Client: Here are the two sequences.

Target, a BclA C-terminal domain-containing protein from Paraclostridium: MTCSNYCGHNDCRPCIEYIPCFGPTGPVGPTATNQFLSLGAGSGTALTTTQTAITFESTLATNGTDISATVPTTTITLAANHSYYVSYNVNTTATGIGGLGAVLLSDGTPIPSSASNVSLTVAIAATASLSGQAIITVGNAPVTLQVATTATIAGIFTLANAGISVIELL

Starting 85-residue minibinder: SKEEQKEQYRQQQKQQRKQDAKQFKEAAKSGGDAKEYLETFQKQLDSFDDDEDDDDDDYEEFDYFAFTKKDLKEMIEALQAALSG

This is the structural model for those sequences.
Amino acid sequence: MTCSNYCGHNDCRPCIEYIPCFGPTGPVGPTATNQFLSLGAGSGTALTTTQTAITFESTLATNGTDISATVPTTTITLAANHSYYVSYNVNTTATGIGGLGAVLLSDGTPIPSSASNVSLTVAIAATASLSGQAIITVGNAPVTLQVATTATIAGIFTLANAGISVIELL
Amino acid sequence: SKEEQKEQYRQQQKQQRKQDAKQFKEAAKSGGDAKEYLETFQKQLDSFDDDEDDDDDDYEEFDYFAFTKKDLKEMIEALQAALSG
Repeated sequence: MTCSNYCGHNDCRPCIEYIPCFGPTGPVGPTATNQFLSLGAGSGTALTTTQTAITFESTLATNGTDISATVPTTTITLAANHSYYVSYNVNTTATGIGGLGAVLLSDGTPIPSSASNVSLTVAIAATASLSGQAIITVGNAPVTLQVATTATIAGIFTLANAGISVIELL
Repeated sequence: SKEEQKEQYRQQQKQQRKQDAKQFKEAAKSGGDAKEYLETFQKQLDSFDDDEDDDDDDYEEFDYFAFTKKDLKEMIEALQAALSG
């Protein structure tokens, strides 16, 4: 596209026509993330004395690709260069005395502040519930995320349900 | 660091396990379902290899919450005493 001004026949008019222009659109405001994942696990798994990652069996909610898992799985993958809020719950039935612990694992490493423990000292059929949270900042490589449980004694605790929810913050 | 997080978690779980074992021994003195729990603790104790150490301080990186052979033996003894008293 070329626009030429010229003056012909000794009659030179300035080519001034004031057409309103829209200024540039202002800067985009901070973008809220739309990336989330929630997984669930059902009943029946006997919890053992070996630290064991929960197998999630259903996808309850999901959007985007930064937080990924394909059920059934123990493992959520968190994309690099973001921070995430993670919350989990573990609900169990118990038949006796014992302790149960749960913790978030990031690349297999426990996050101590996410750890939760319960102790049953009376032999009454009961429920036991655990929950924990963390903010995880992922560097230049993706990380794996799991919820793991450990019981003091095998055969006391049985999984009733569990859930994990992950929201990308930045 | 990852090593600091692993050590912090290990110490947290070891302390919780020791507190649970103490609370169970106190509960065994005050009654309950001693016979059923003897069977459960004995099954757990039998799952250890005969040559495993009774103390877990040297050998388990992430299993410090589970009862040790020593913990199980002490709890079984406390339950047996409660049943015979």

What is the site like?

Consultant: Every structure and binding outcome here is computed, not measured. The site is largely strand and loop. The binder's first helix runs from target D107 and P112, past N117, to T121. Its second helix meets target I97 and I153, while binder loop residues 65 to 67 lie against target T49, G99, L100 and residues 150 to 153.

Client: What does Q23->H/F24->K/Y37->F/F65->M do?

Consultant: It brings a large predicted loss, with no reliable pose. In the parent sequence, F65 covers target G99, L100 and T150 to T152, Y37 meets target I97, and Q23 meets target T121. No single substitution can be blamed.

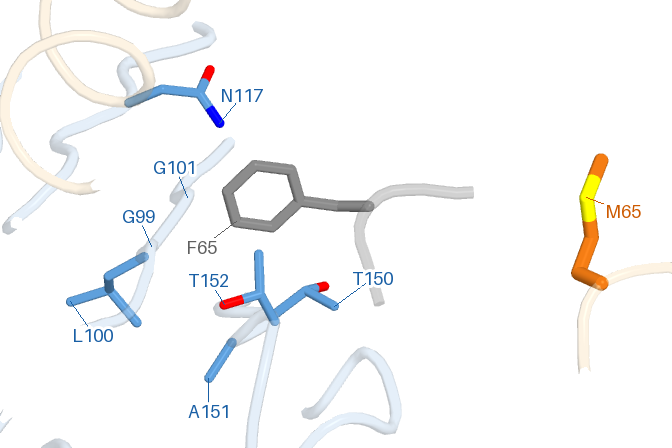
F65->M overlaid on the parent's pose near target G99, L100 and T152, with the old side chain gray, the new orange and target residues blue. Here and below, any dashes link polar atoms that lie close in one sampled model; only those that persist from model to model count as bonds in the text.

Client: And K6->M/Q13->Y/A66->I?

Consultant: Computed binding drops sharply, leaving the placement uncertain. The original residues touch target T109, N117 and T49 respectively. Bulky tyrosine may disrupt Q13's hydrogen bond to target N117, but that is an inference.

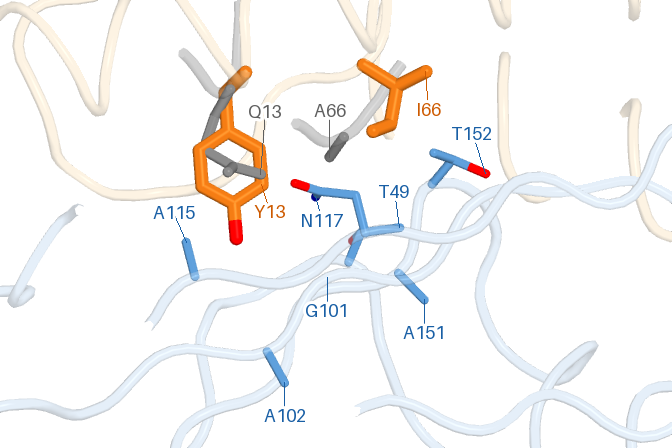
Q13->Y and A66->I near target N117 and T49.

Client: What about F24->R alone?

Consultant: This candidate is expected to be a much weaker binder and has no dependable pose. F24 makes no consistent target contact, so contacts don't explain it. The ring may support the binder's own fold, a job that suits charged arginine poorly.

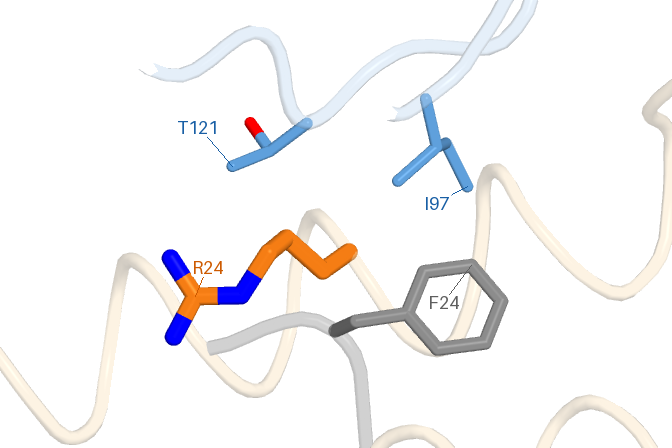
F24->R with target I97 and T121.

Client: F62->K?

Consultant: Computed binding is essentially unchanged, and the parent sequence stays. Binder F62 only grazes target Q51 and lysine finds no stable partner, so this loop position seems peripheral.

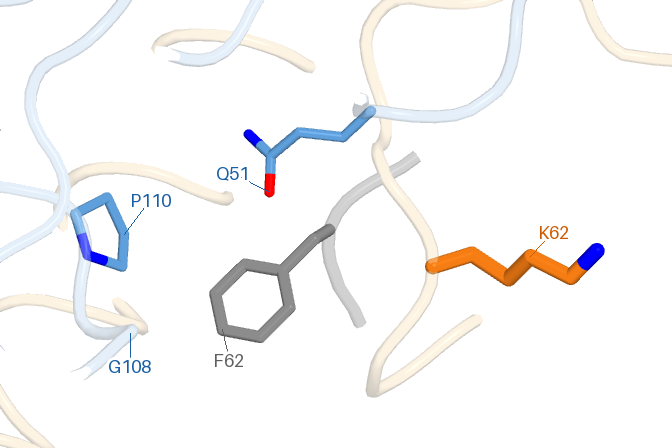
F62->K near target Q51 and P110.

Client: How does Y9->L fare?

Consultant: The modelled interface deteriorates badly, and no convincing pose remains. Binder Y9 rests against target V103, P110 and A115 and hydrogen-bonds to target Q51. Leucine is hydrophobic too, but probably lacks the reach and polar tip to do both jobs.

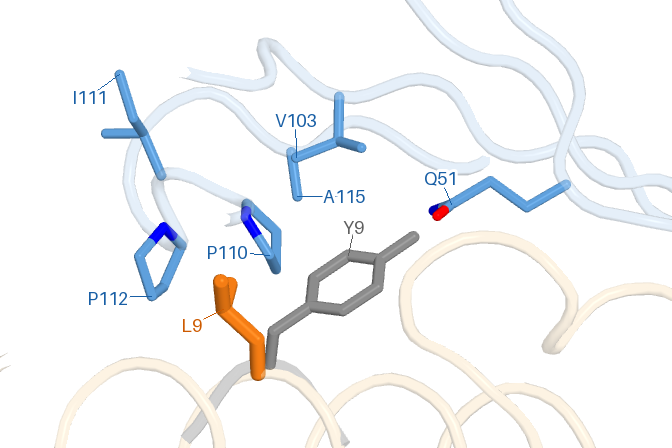
Y9->L overlaid on the parent's pose, with target Q51, V103, P110 and A115.

Client: D33->A/A66->I/F67->Y?

Consultant: That is a predicted loss. Binder Y67 still hydrogen-bonds to target T152, but loses F67's backbone pairing there and its contact with target I153. Binder Y37 picks up that contact, while Q44 loses its bond to target A154. I66 meets target T49 much as alanine does.

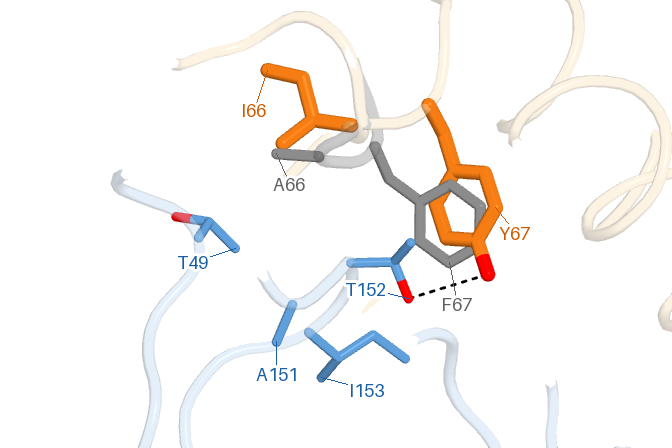
F67->Y and A66->I beside target T49, T152 and I153.

Client: Y9->V/Y37->R/A66->R/F67->H?

Consultant: It is predicted to bind far more weakly, with no trustworthy placement. Removing binder Y9 could be enough, judging from leucine, though the substitutions also put charge at positions facing target I97 and T49.

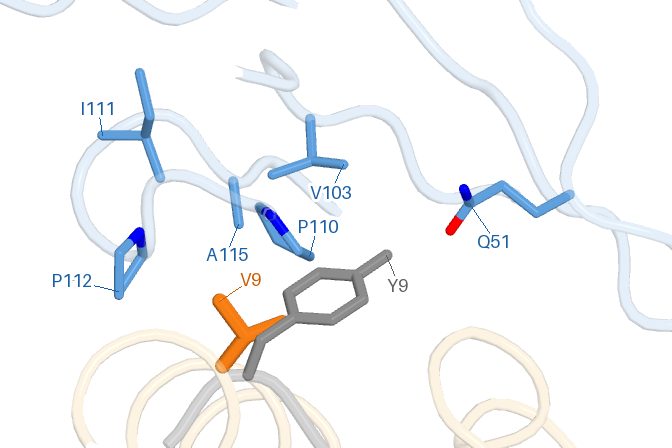
Y9->V among target Q51, V103 and P110.

Client: What happens with K2->H/Y9->S/D63->L?

Consultant: Computed binding falls steeply and the pose is unresolved. Serine is too short to stand in for binder Y9's ring, and K2's salt bridge to target D107 is also at stake. The causes can't be separated.

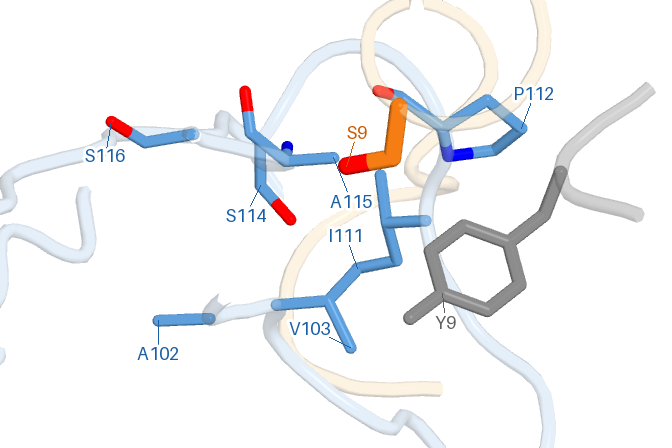
Y9->S overlaid on the parent's pose near target V103, P112 and A115.

Client: K2->N/Y37->I/Q44->E/D63->E?

Consultant: Expect a weaker binder. Neutral N2 loses the salt bridge to target D107, and E44, lacking glutamine's amide donor, loses the bond to the backbone of target A154. Binder I37 keeps contact with target I97, so the lost polar links are plausible causes.

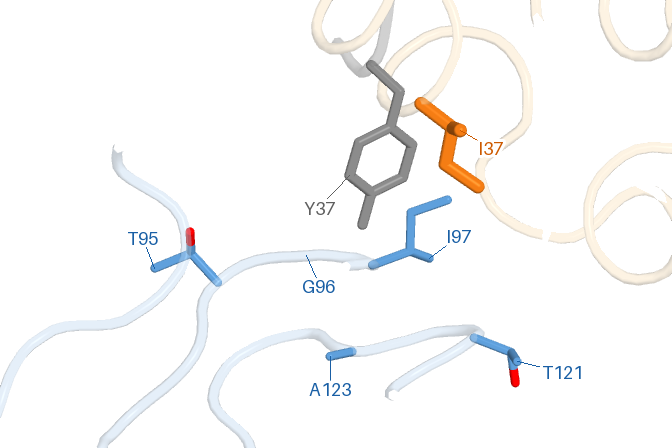
Y37->I beside target G96 and I97.

Client: Q8->K/D33->P/F62->V/A66->S?

Consultant: Computed binding goes down, and the contacts don't show why. Binder K8 still meets target P112, P33 settles against target A123, and S66 adds a hydrogen bond to the backbone of target T49.

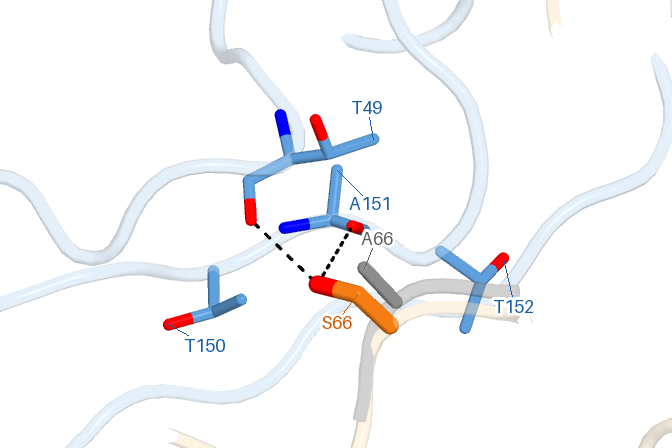
A66->S near target T49 and T152.

Client: Q5->G/K6->R/Q8->R/Q13->L?

Consultant: The modelled interface deteriorates. Binder G5 hardly reaches target P112, and R6 shifts from target T109 to P110. L13 trades the hydrogen bond to target N117 for contact with T150, and binder Y9 loses its bond to target Q51. Glycine may also loosen the helix.

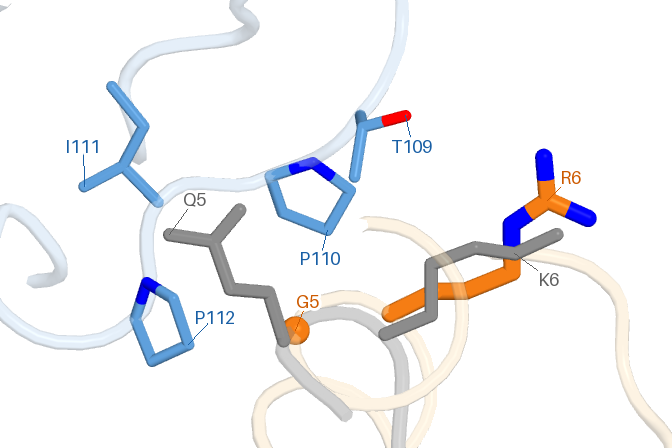
K6->R and Q5->G along target T109, P110 and P112.

Client: D33->Y/Y37->M/F65->E?

Consultant: This one is predicted to bind more weakly. Binder Y33 gains contacts with target I97, T121 and A123, and M37 reaches target I156. However, E65 retains only target T150 from the ring's broad footprint, perhaps leaving an uncharged patch poorly covered.

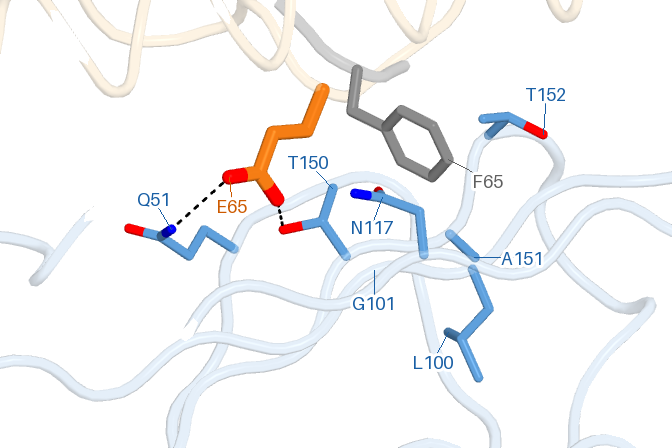
F65->E with target L100, T150 and T152.

Client: Q16->F/T40->I/F41->L/F67->P?

Consultant: It gives a predicted gain and becomes the parent sequence. Binder F16 stays on target N117 and L41 on target I153, while I40 only brushes the surface. P67 touches target T152 without the backbone hydrogen bond. Elsewhere, binder D20 gains a bond to target T152, Q23 one to target S119, and F24 reaches target I153. The first helix may sit better, but credit belongs to the group.

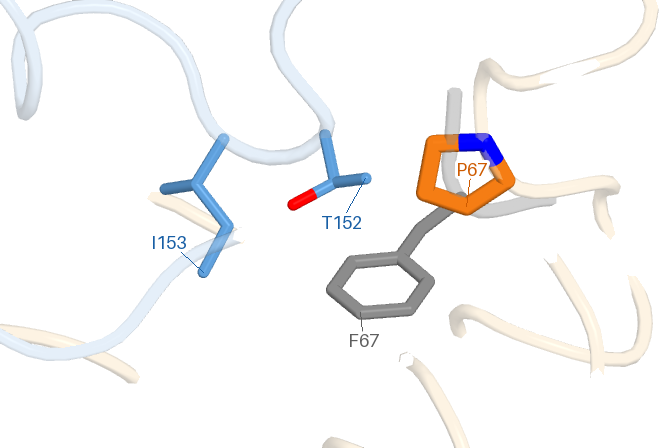
F67->P beside target T152 and I153.

Client: Q5->A/D20->F/F65->G?

Consultant: The modelled interface improves, and these substitutions carry forward. Binder F20 exchanges aspartate's hydrogen bonds for packing across target I97, G98, G99, T152 and I153. Glycines leave backbone exposed, which suits a flat ring. Binder G65 gives up nearly all its position's contacts, but F16 extends onto target G99 and V118, possibly compensating. A5 keeps target P112, now joined by binder Q12, although Q23 and D63 lose hydrogen bonds.

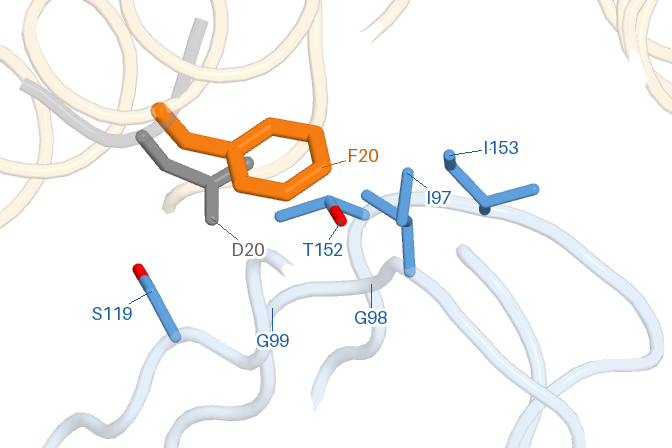
D20->F over target I97, G98, G99 and I153.

Client: F20->K/A27->G/Y37->F/Y64->F?

Consultant: The predicted loss is large, with no credible pose. Lysine puts charge where binder F20 covers a mostly nonpolar patch, and F37 lacks the hydroxyl for Y37's bond to the backbone of target I97. Either could contribute, as could glycine in the helix.

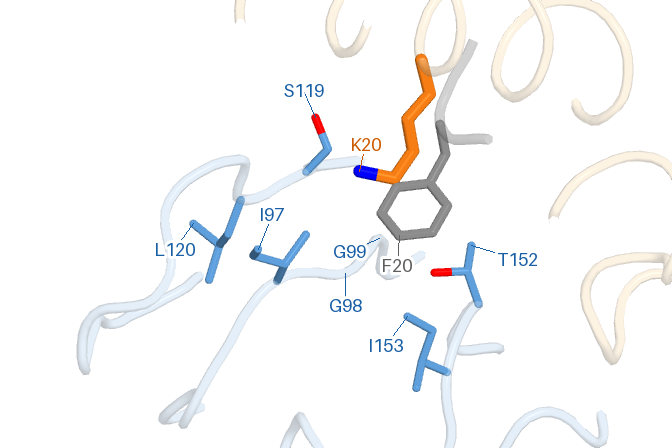
F20->K with target I97, G99 and I153.

Client: A21->V?

Consultant: Computed binding goes up, making this the parent sequence. Neither side chain has a lasting target contact, yet binder M75, in the third helix, now meets target I153. Valine may act indirectly by adjusting how the helices pack.

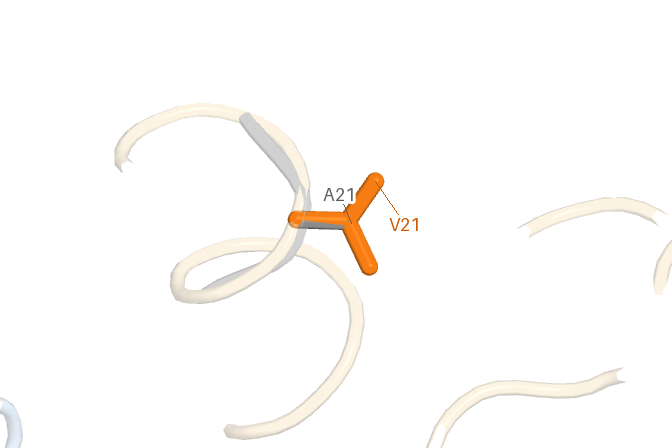
A21->V, with no target residue close enough to be drawn.

Client: K2->S/Q23->E/Y37->M?

Consultant: The candidate is expected to be a weaker binder. Binder S2 hydrogen-bonds to target T109, and E23 still meets target T121. M37 keeps target I153 but loses I97, its backbone bond included, and I156, which looks the likeliest cause.

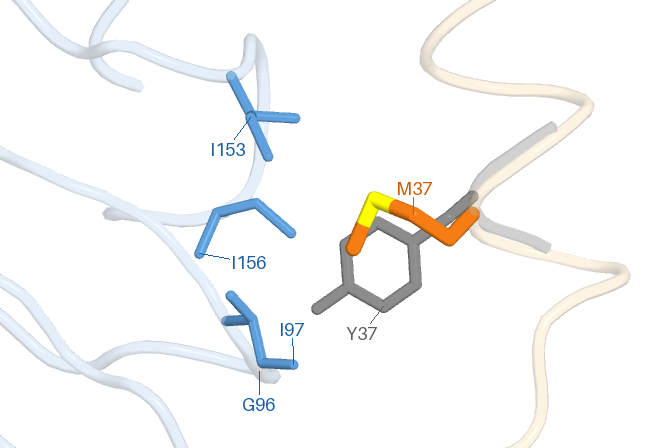
Y37->M near target I97, I153 and I156.

Client: Which design is best overall?

Consultant: The one carrying Q5->A/Q16->F/D20->F/A21->V/T40->I/F41->L/F65->G/F67->P. It is predicted to bind far more tightly than the start, with a confidently modelled interface.

Its sequence: SKEEAKEQYRQQQKQFRKQFVKQFKEAAKSGGDAKEYLEILQKQLDSFDDDEDDDDDDYEEFDYGAPTKKDLKEMIEALQAALSG

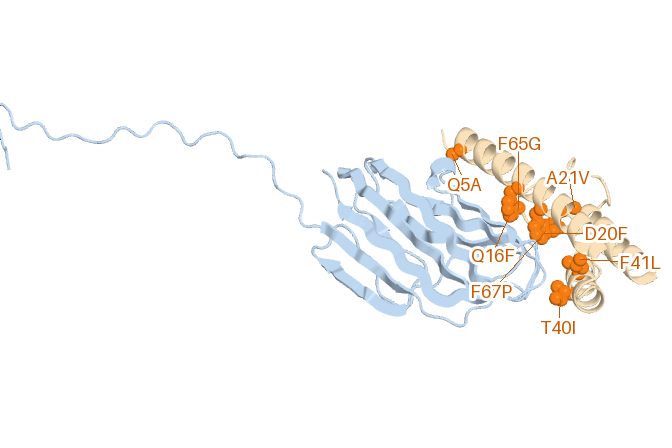
The final complex, with the target pale blue, the binder pale orange and side chains differing from the start as orange spheres.

Client: So what does this target want?

Consultant: The predictions favor tyrosine at binder position 9, packing on target V103 and P110 while bonding to Q51. They also favor a hydrophobic cluster around target I97, G99 and I153, built from binder F16, F20, F24, Y37, L41 and M75, with valine at 21 helping indirectly. Binder Q13 and Q44 supply hydrogen bonds, to target N117 and to the backbone of target T152 and A154.

The evidence is cleanest for positions 9, 21 and 24, each changed alone; the rest comes from grouped substitutions. The predictions argue against smaller side chains at 9, positive charge at 20 or 24, and probably replacing Y37, Q13 or Q44. The binder's loop is more negotiable: position 62 accepts lysine, and the rings at 65 and 67 can go when the first helix gains its own.